Student: The target is UPF0235 protein A3E80_02770, from unclassified Chlamydiota.

Target sequence: MRHFRGQVVIDKEDLVVKVAPNASKNEIIGWREGILCVRIKGIPEKGRVNEELIEFLADALDISKSRIEIVSGHTSRIKRLKIQEKNWRDRIK

Starting nanobody, numbered sequentially: QVQLQESGGGLVQAGGSLRLSCAASGSISSSDFMGWYRQAPGKQREFVAISDDGGTVYAGSVKGRFTISRDNAKNTVYLQMNSLEPEDTAVYYCNVDTGTYDYWGQGTQVTVSA

Modelled complex:
Amino acid sequence: MRHFRGQVVIDKEDLVVKVAPNASKNEIIGWREGILCVRIKGIPEKGRVNEELIEFLADALDISKSRIEIVSGHTSRIKRLKIQEKNWRDRIK
Amino acid sequence: QVQLQESGGGLVQAGGSLRLSCAASGSISSSDFMGWYRQAPGKQREFVAISDDGGTVYAGSVKGRFTISRDNAKNTVYLQMNSLEPEDTAVYYCNVDTGTYDYWGQGTQVTVSA
Repeated sequence: MRHFRGQVVIDKEDLVVKVAPNASKNEIIGWREGILCVRIKGIPEKGRVNEELIEFLADALDISKSRIEIVSGHTSRIKRLKIQEKNWRDRIK
Repeated sequence: QVQLQESGGGLVQAGGSLRLSCAASGSISSSDFMGWYRQAPGKQREFVAISDDGGTVYAGSVKGRFTISRDNAKNTVYLQMNSLEPEDTAVYYCNVDTGTYDYWGQGTQVTVSA
């Protein structure tokens, strides 16, 4: 189900993200199976993708970067993030 | 082309354990995502555990109880399921995501009785 109101997301505050690095621009592709798929510009190397991802999501959610923490998957293209913002899911379109 | 064959499903009492296996035929890169998803009756399919060469992510509902592992030499991914509960009842699907292509197994039924 790709419709925002009909998208099933498990009762968790964590965000699970699949990252496609080395893109021409940062872009939210959408939700699939409770996972947010994103493209992140730049070459995949230590810390650069993570910093770009956090900055991109903070901007997209209109919150401070300090409210986004990668809690697992620091070296993986699939990551679990904690977001300290009420109703953050409503801010992702 | 990649073909996926799941095994290890079945009926188990609550508190029990099962180990699922999924063998992939064809070329799989160690950097491809391999993982498990599940679909309970009347619900949408949800991710359970996903692994690539950099790490693993679990759904919150299974963290601490389920463990994914992979044997890249055998192109096989496993799901060890411990402390099973009736809400774990579902068809479990193996998945390989190459970034370009998305391959799915036919699924294996896991039923956890009270």

Tutor: Every structure and binding effect here is computed rather than measured.

Student: How would p.Phe33Lys + p.Asp52Lys + p.Gly54Pro change the binder's engagement with the target?

Tutor: Predicted engagement weakens greatly. Originally, binder Phe33 rests against target Lys18, Arg77 and Ile78, binder Asp52 forms a salt bridge with that arginine, and binder Gly54 makes a backbone hydrogen bond to target Thr75. The variant has no reliable pose. Lysines may be repelled by this positive surface, and proline may distort the loop.

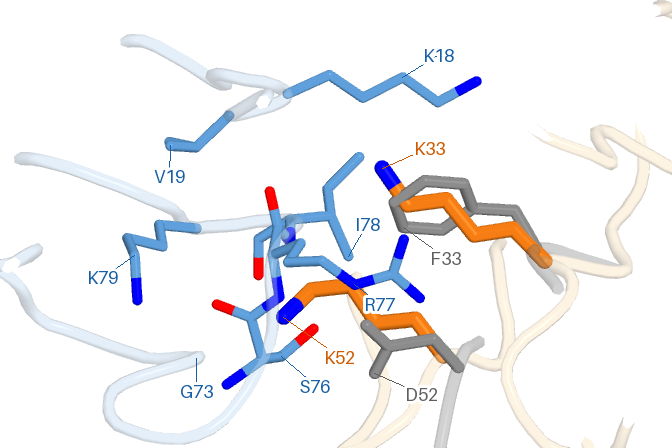
Mutations p.Phe33Lys + p.Asp52Lys on the earlier pose, with old side chains gray, new ones orange and target residues, including Lys18 and Arg77, blue. Each close-up shows one of several predicted models, with close polar atoms joined by dashes; the text follows the consensus of the predictions, so the two can differ.

Student: Back on the starting design, does p.Ile50Phe weaken binding?

Tutor: Yes, severely, in the prediction. Binder Ile50 sits against target Ile78, and with phenylalanine no convincing complex emerges. The rigid ring is probably too bulky there.

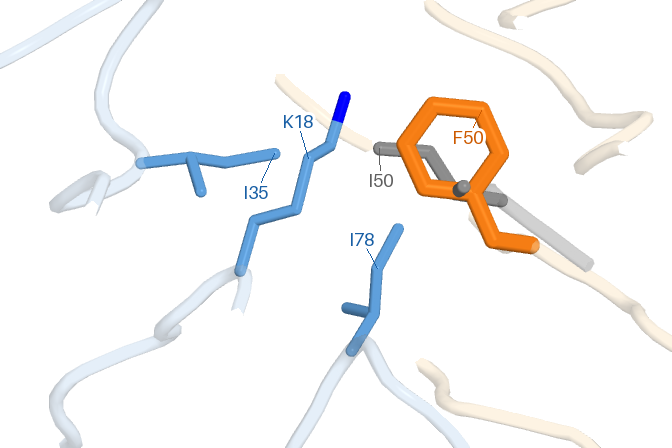
Mutation p.Ile50Phe beside target Lys18, Ile35 and Ile78.

Student: In what direction, if any, would p.Gly99Ile + p.Asp102Glu move binding?

Tutor: Upward, as modelled, making this the working design. In the binder's CDR3 loop, Gly99 had no steady contact. With the pose shifted, Ile99 lies against target Lys18, Ala20 and Cys37 and makes a backbone hydrogen bond to target Arg32. Binder position 102 trades its salt bridge with that arginine for a glancing touch. The added packing plausibly drives the gain, though neither mutation is tested alone.

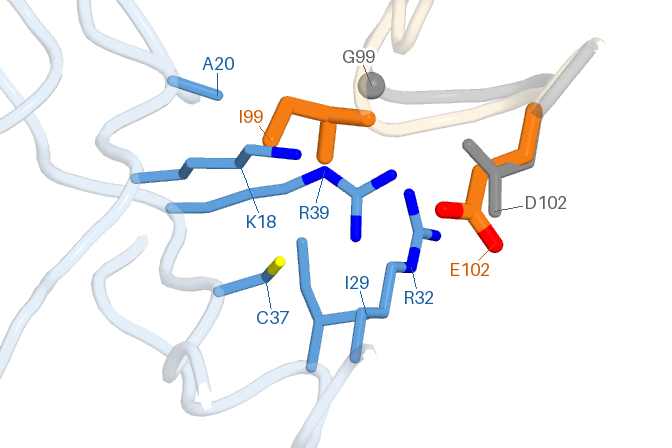
Mutations p.Gly99Ile + p.Asp102Glu on the new pose, with target Lys18, Ala20, Arg32 and Cys37.

Student: What is your verdict on p.Phe33Ser: a help, a hindrance or neither?

Tutor: A predicted hindrance. The ring covered target Lys18, Arg77 and Ile78, whereas serine only grazes the arginine. The pose shifts, bringing binder Asp97 and Ile99 to target Arg77 but breaking the aspartate's salt bridge with target Arg32. Serine seems too small to replace the ring.

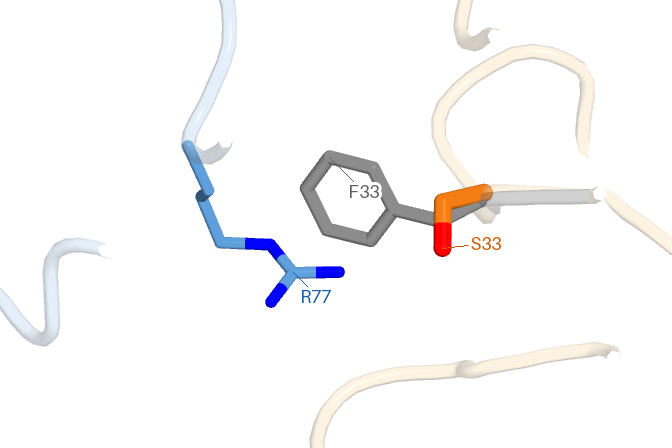
Mutation p.Phe33Ser on the new pose, with target Arg77.

Student: What would p.Ser31Asp + p.Asp32Glu + p.Asn95Glu do to engagement?

Tutor: Computed engagement is about the same, so the working design stands. Binder position 31 keeps its backbone hydrogen bond to target Arg77, which position 32 still only brushes. Binder Glu95 turns a faint contact with target Lys18 into a salt bridge, but the cost of stripping water from charges may offset the attraction.

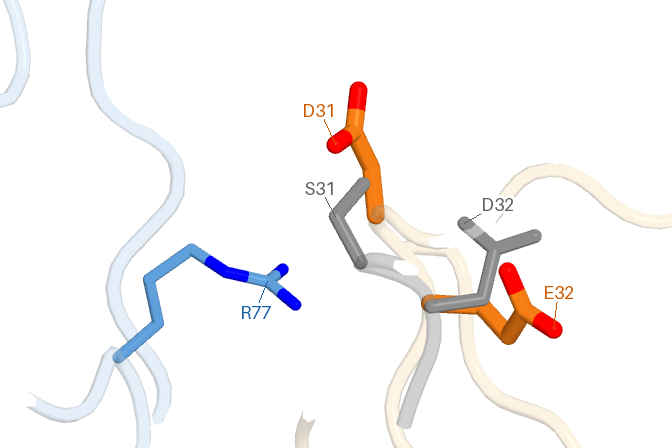
Mutations p.Ser31Asp + p.Asp32Glu near target Arg77.

Student: Does p.Gly54Asn + p.Gly55Leu weaken binding?

Tutor: Yes, predicted binding falls sharply, with no dependable pose. In the binder's CDR2 loop, the Gly54 backbone bonded to target Thr75, while Gly55 skimmed target Ser76 and Ile78. Glycine permits turns that other residues resist, so one or both may be needed for the loop's shape.

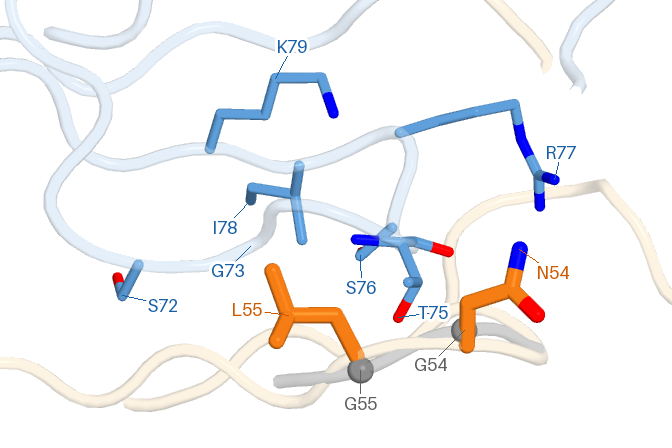
Mutations p.Gly54Asn + p.Gly55Leu on the earlier pose, with target Thr75, Ser76 and Ile78.

Student: Which way, if any, would p.Asp97Tyr move binding?

Tutor: Steeply downward, by prediction. Binder Asp97 forms salt bridges with both target Lys18 and Arg32, and the variant cannot be placed with confidence. A large neutral ring probably suits neither the space nor the charge between them.

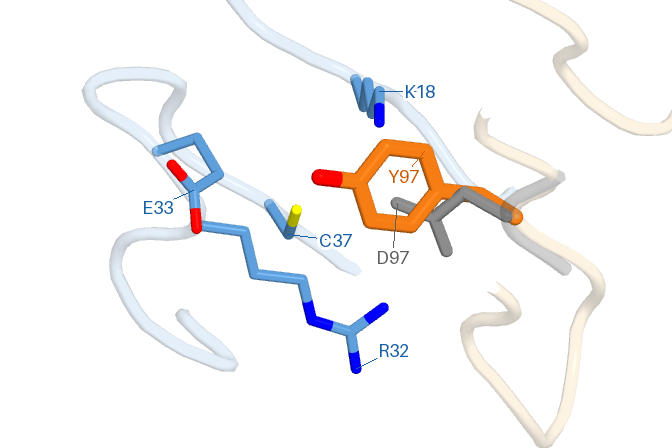
Mutation p.Asp97Tyr on the earlier pose, with target Lys18 and Arg32.

Student: Is p.Ser31His + p.Val57Ile a help, a hindrance or neither?

Tutor: Neither, really, as computed, and the pair is not kept. Binder His31 retains serine's backbone hydrogen bond to target Arg77, which needs no particular side chain. Binder Ile57 keeps valine's contacts with target Val16 and Ile78 and also reaches Arg80, without evident benefit in this round.

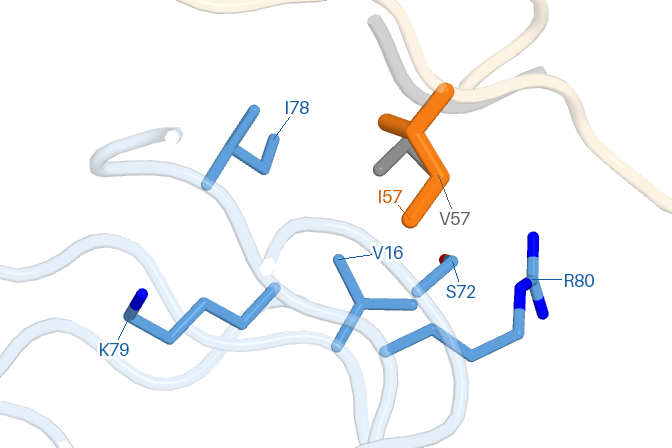
Mutation p.Val57Ile beside target Val16, Ile78 and Arg80.

Student: How would p.Asp52Thr change engagement?

Tutor: It strengthens predicted engagement and joins the working design. Aspartate made hydrogen bonds to target Ser76 and the Arg77 backbone, plus a salt bridge with that arginine. Threonine simply nestles against target Arg77 and Ile78, and binder Ser31 gains packing against the arginine too. A small neutral residue may be cheaper to bury here, even with fewer polar bonds.

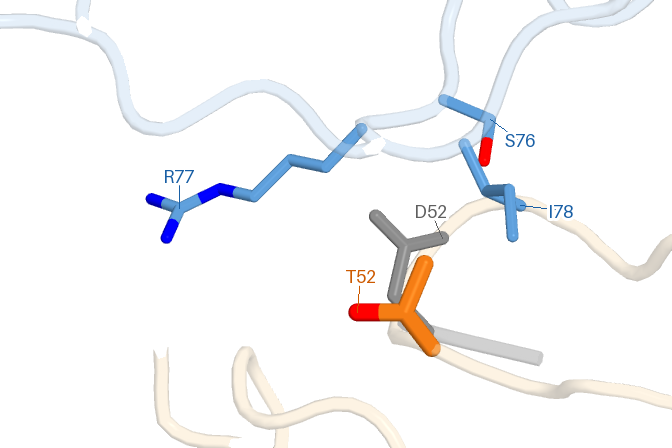
Mutation p.Asp52Thr beside target Ser76, Arg77 and Ile78.

Student: Does p.Asp53Glu weaken binding?

Tutor: Yes, the computed loss is large. Either residue makes only marginal contact with target Ser76, so the contacts do not explain it.

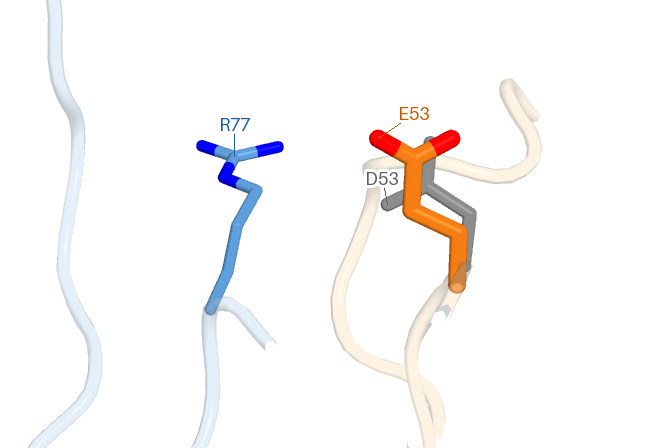
Mutation p.Asp53Glu with target Arg77.

Student: In what direction would p.Ser31Arg + p.Phe33Tyr + p.Gly55Leu move binding?

Tutor: Far downward in the model, leaving no trustworthy pose. Binder Ser31 and Phe33 both contacted target Arg77, and binder Gly55 lay near target Ser76. Charge repulsion, an awkward hydroxyl or a strained turn could each contribute.

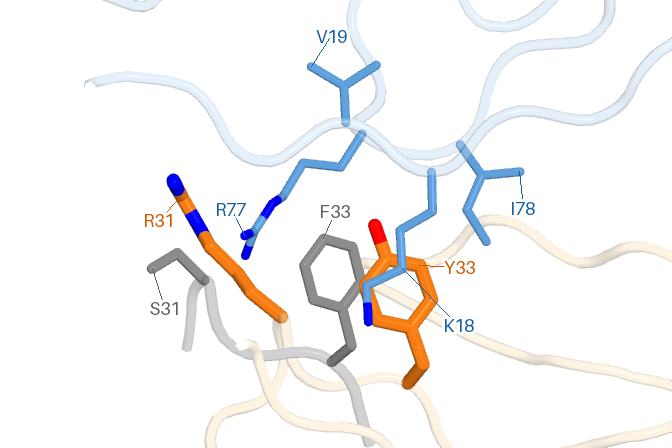
Mutations p.Ser31Arg + p.Phe33Tyr with target Lys18, Arg77 and Ile78.

Student: And your verdict on p.Ile28Val + p.Thr52Asp?

Tutor: A hindrance to predicted binding. Binder position 28 has no lasting target contact either way. Binder Asp52 regains hydrogen bonds to target Ser76 and Arg77 but loses threonine's packing against Ile78. The earlier comparison at position 52 makes this reversal the likelier cause.

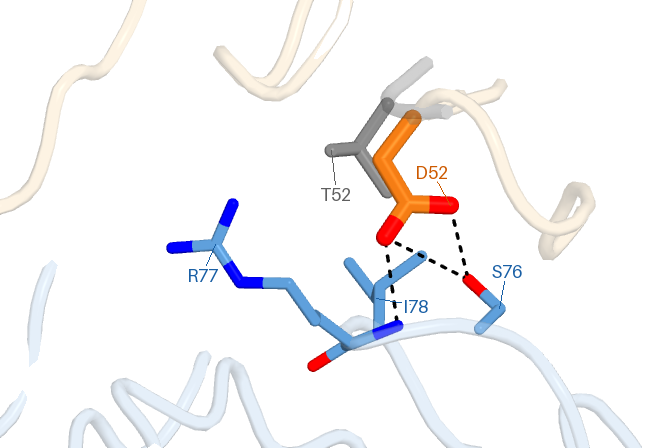
Mutation p.Thr52Asp beside target Ser76, Arg77 and Ile78.

Student: How would p.Ile28Val + p.Val57Ile + p.Thr98Asn alter engagement?

Tutor: Modelled engagement strengthens, and all three enter the working design. Binder Ile57 adds target Arg80 to its contacts with Val16 and Ile78. Binder positions 28 and 98 make no steady contact before or after, yet binder Ile99 now reaches target Ile29, and binder Thr100 gains a backbone hydrogen bond to target Arg32. Perhaps Asn98 resettles CDR3, but no single mutation can take the credit.

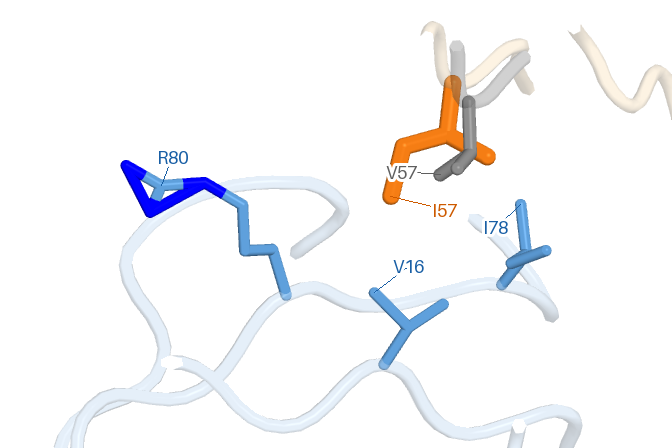
Mutation p.Val57Ile with target Val16, Ile78 and Arg80.

Student: Does p.Thr52Asp alone weaken binding?

Tutor: Yes, it is predicted to. Threonine only leaned on target Arg77, while aspartate adds a salt bridge there and hydrogen bonds to that residue's backbone and target Ser76. Elsewhere, binder Ile99 loses target Ile29. Again, the extra polar bonds apparently fail to repay burying a charge.

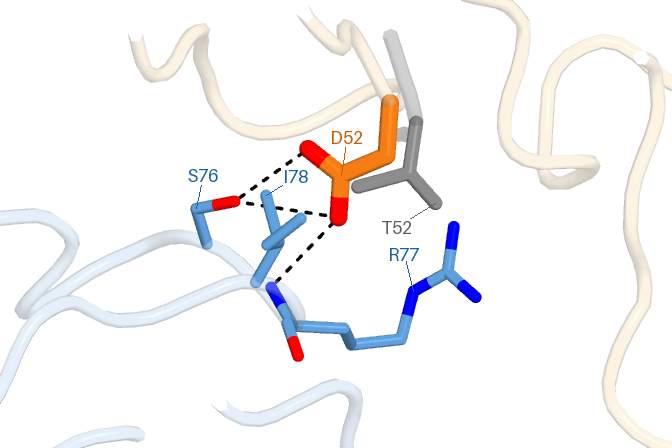
Mutation p.Thr52Asp with target Ser76, Arg77 and Ile78.

Student: Which way would p.Phe33Leu move binding?

Tutor: Sharply downward, as computed. Leucine keeps the ring's contacts with target Arg77 and Ile78 but misses Lys18. The pose shifts, costing binder Tyr37 its hydrogen bond to that lysine and binder Asp97 its salt bridge with target Arg32. Hydrophobicity alone seems insufficient without the ring's broad, flat shape.

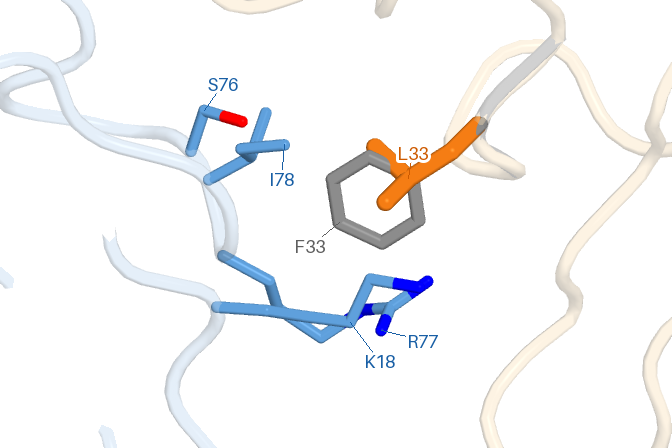
Mutation p.Phe33Leu on the new pose, with target Lys18, Arg77 and Ile78.

Student: Would p.Phe33Tyr + p.Ile50Pro + p.Thr52Ile help, hinder or do neither?

Tutor: It greatly hinders predicted binding, and no credible pose remains. The original residues together covered target Lys18, Arg77 and Ile78. Proline could disrupt the binder's strand and the larger side chains could crowd the site, but these effects cannot be separated.

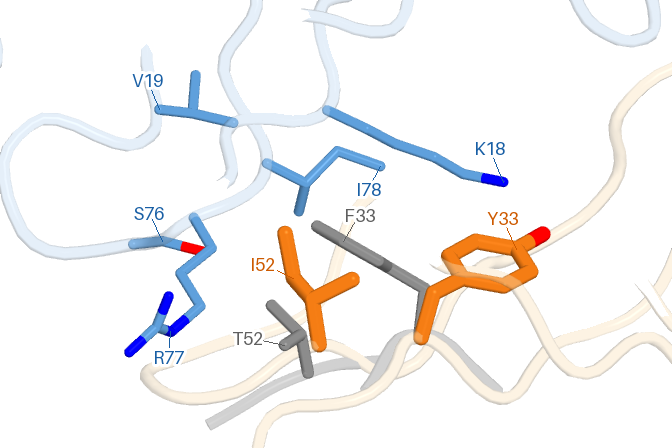
Mutations p.Phe33Tyr + p.Thr52Ile on the earlier pose, with target Lys18, Arg77 and Ile78.

Student: How would p.Ala59Ser change engagement?

Tutor: Expected engagement is essentially unchanged, so alanine stays. It had no steady contact, and serine merely brushes target Arg80, suggesting a peripheral position.

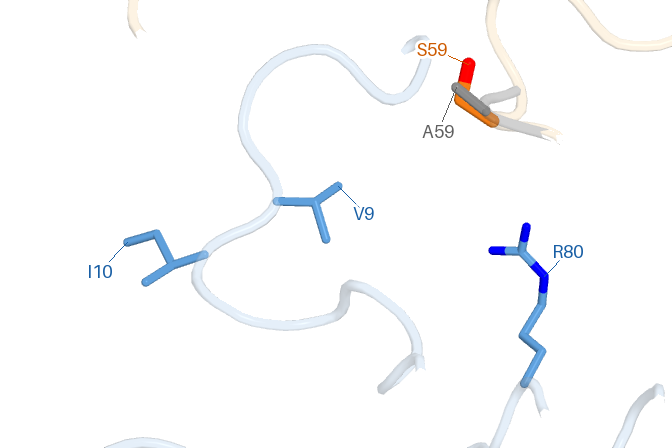
Mutation p.Ala59Ser with target Val9, Ile10 and Arg80.

Student: Does p.Phe33Asn + p.Ile57Leu + p.Asp97Ala weaken binding?

Tutor: Yes, drastically, in the prediction, and the pose becomes uncertain. The binder gives up its ring against target Lys18, Arg77 and Ile78, and its charge between target Lys18 and Arg32. Both positions were sensitive in earlier rounds, so little can be inferred about leucine replacing isoleucine beside target Val16, Ile78 and Arg80.

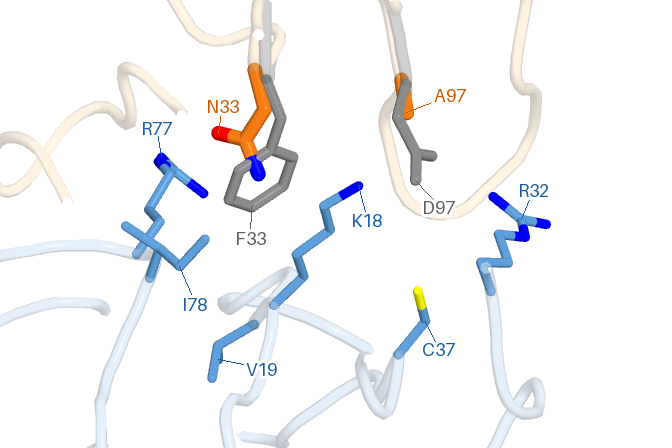
Mutations p.Phe33Asn + p.Asp97Ala on the earlier pose, with target Lys18, Arg32 and Arg77.

Student: Which design comes out best overall?

Tutor: The one carrying p.Ile28Val + p.Asp52Thr + p.Val57Ile + p.Thr98Asn + p.Gly99Ile + p.Asp102Glu. Its predicted binding is far better than the starting design's, with moderate confidence in the modelled interface.

Its sequence: QVQLQESGGGLVQAGGSLRLSCAASGSVSSSDFMGWYRQAPGKQREFVAISTDGGTIYAGSVKGRFTISRDNAKNTVYLQMNSLEPEDTAVYYCNVDNITYEYWGQGTQVTVSA

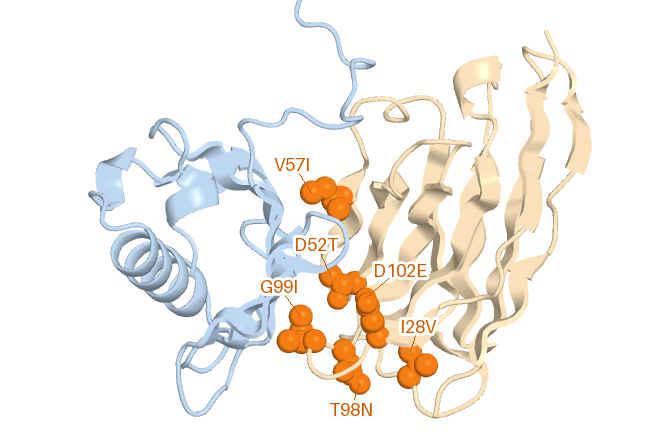
The whole final complex, with the target pale blue, the binder pale orange and side chains that differ from the start as orange spheres.

Student: What does this target want from a binder?

Tutor: The predictions favor closely fitted packing around target Lys18, Arg77 and Ile78, supplied by the binder's aromatic Phe33, branched Ile50 and small, neutral Thr52. They also favor an acidic binder Asp97 between target Lys18 and Arg32.

Binder Ile99 extends the packing toward target Ala20, Ile29 and Cys37, and binder Ile57 toward target Arg80, although both arrived alongside other mutations. In the binder's framework, Phe47 covers target Val16 and Ile35, and Arg45 pairs with target Glu33; neither was varied.

The predictions discourage shrinking binder Phe33, putting rings at positions 50 or 97, lengthening Asp53 or replacing the glycine pair at 54 and 55. Although this target surface is rich in positive charge, they do not reward every salt bridge: added acids around binder positions 31 and 95 bring no clear gain, and at 52 threonine outperforms aspartate.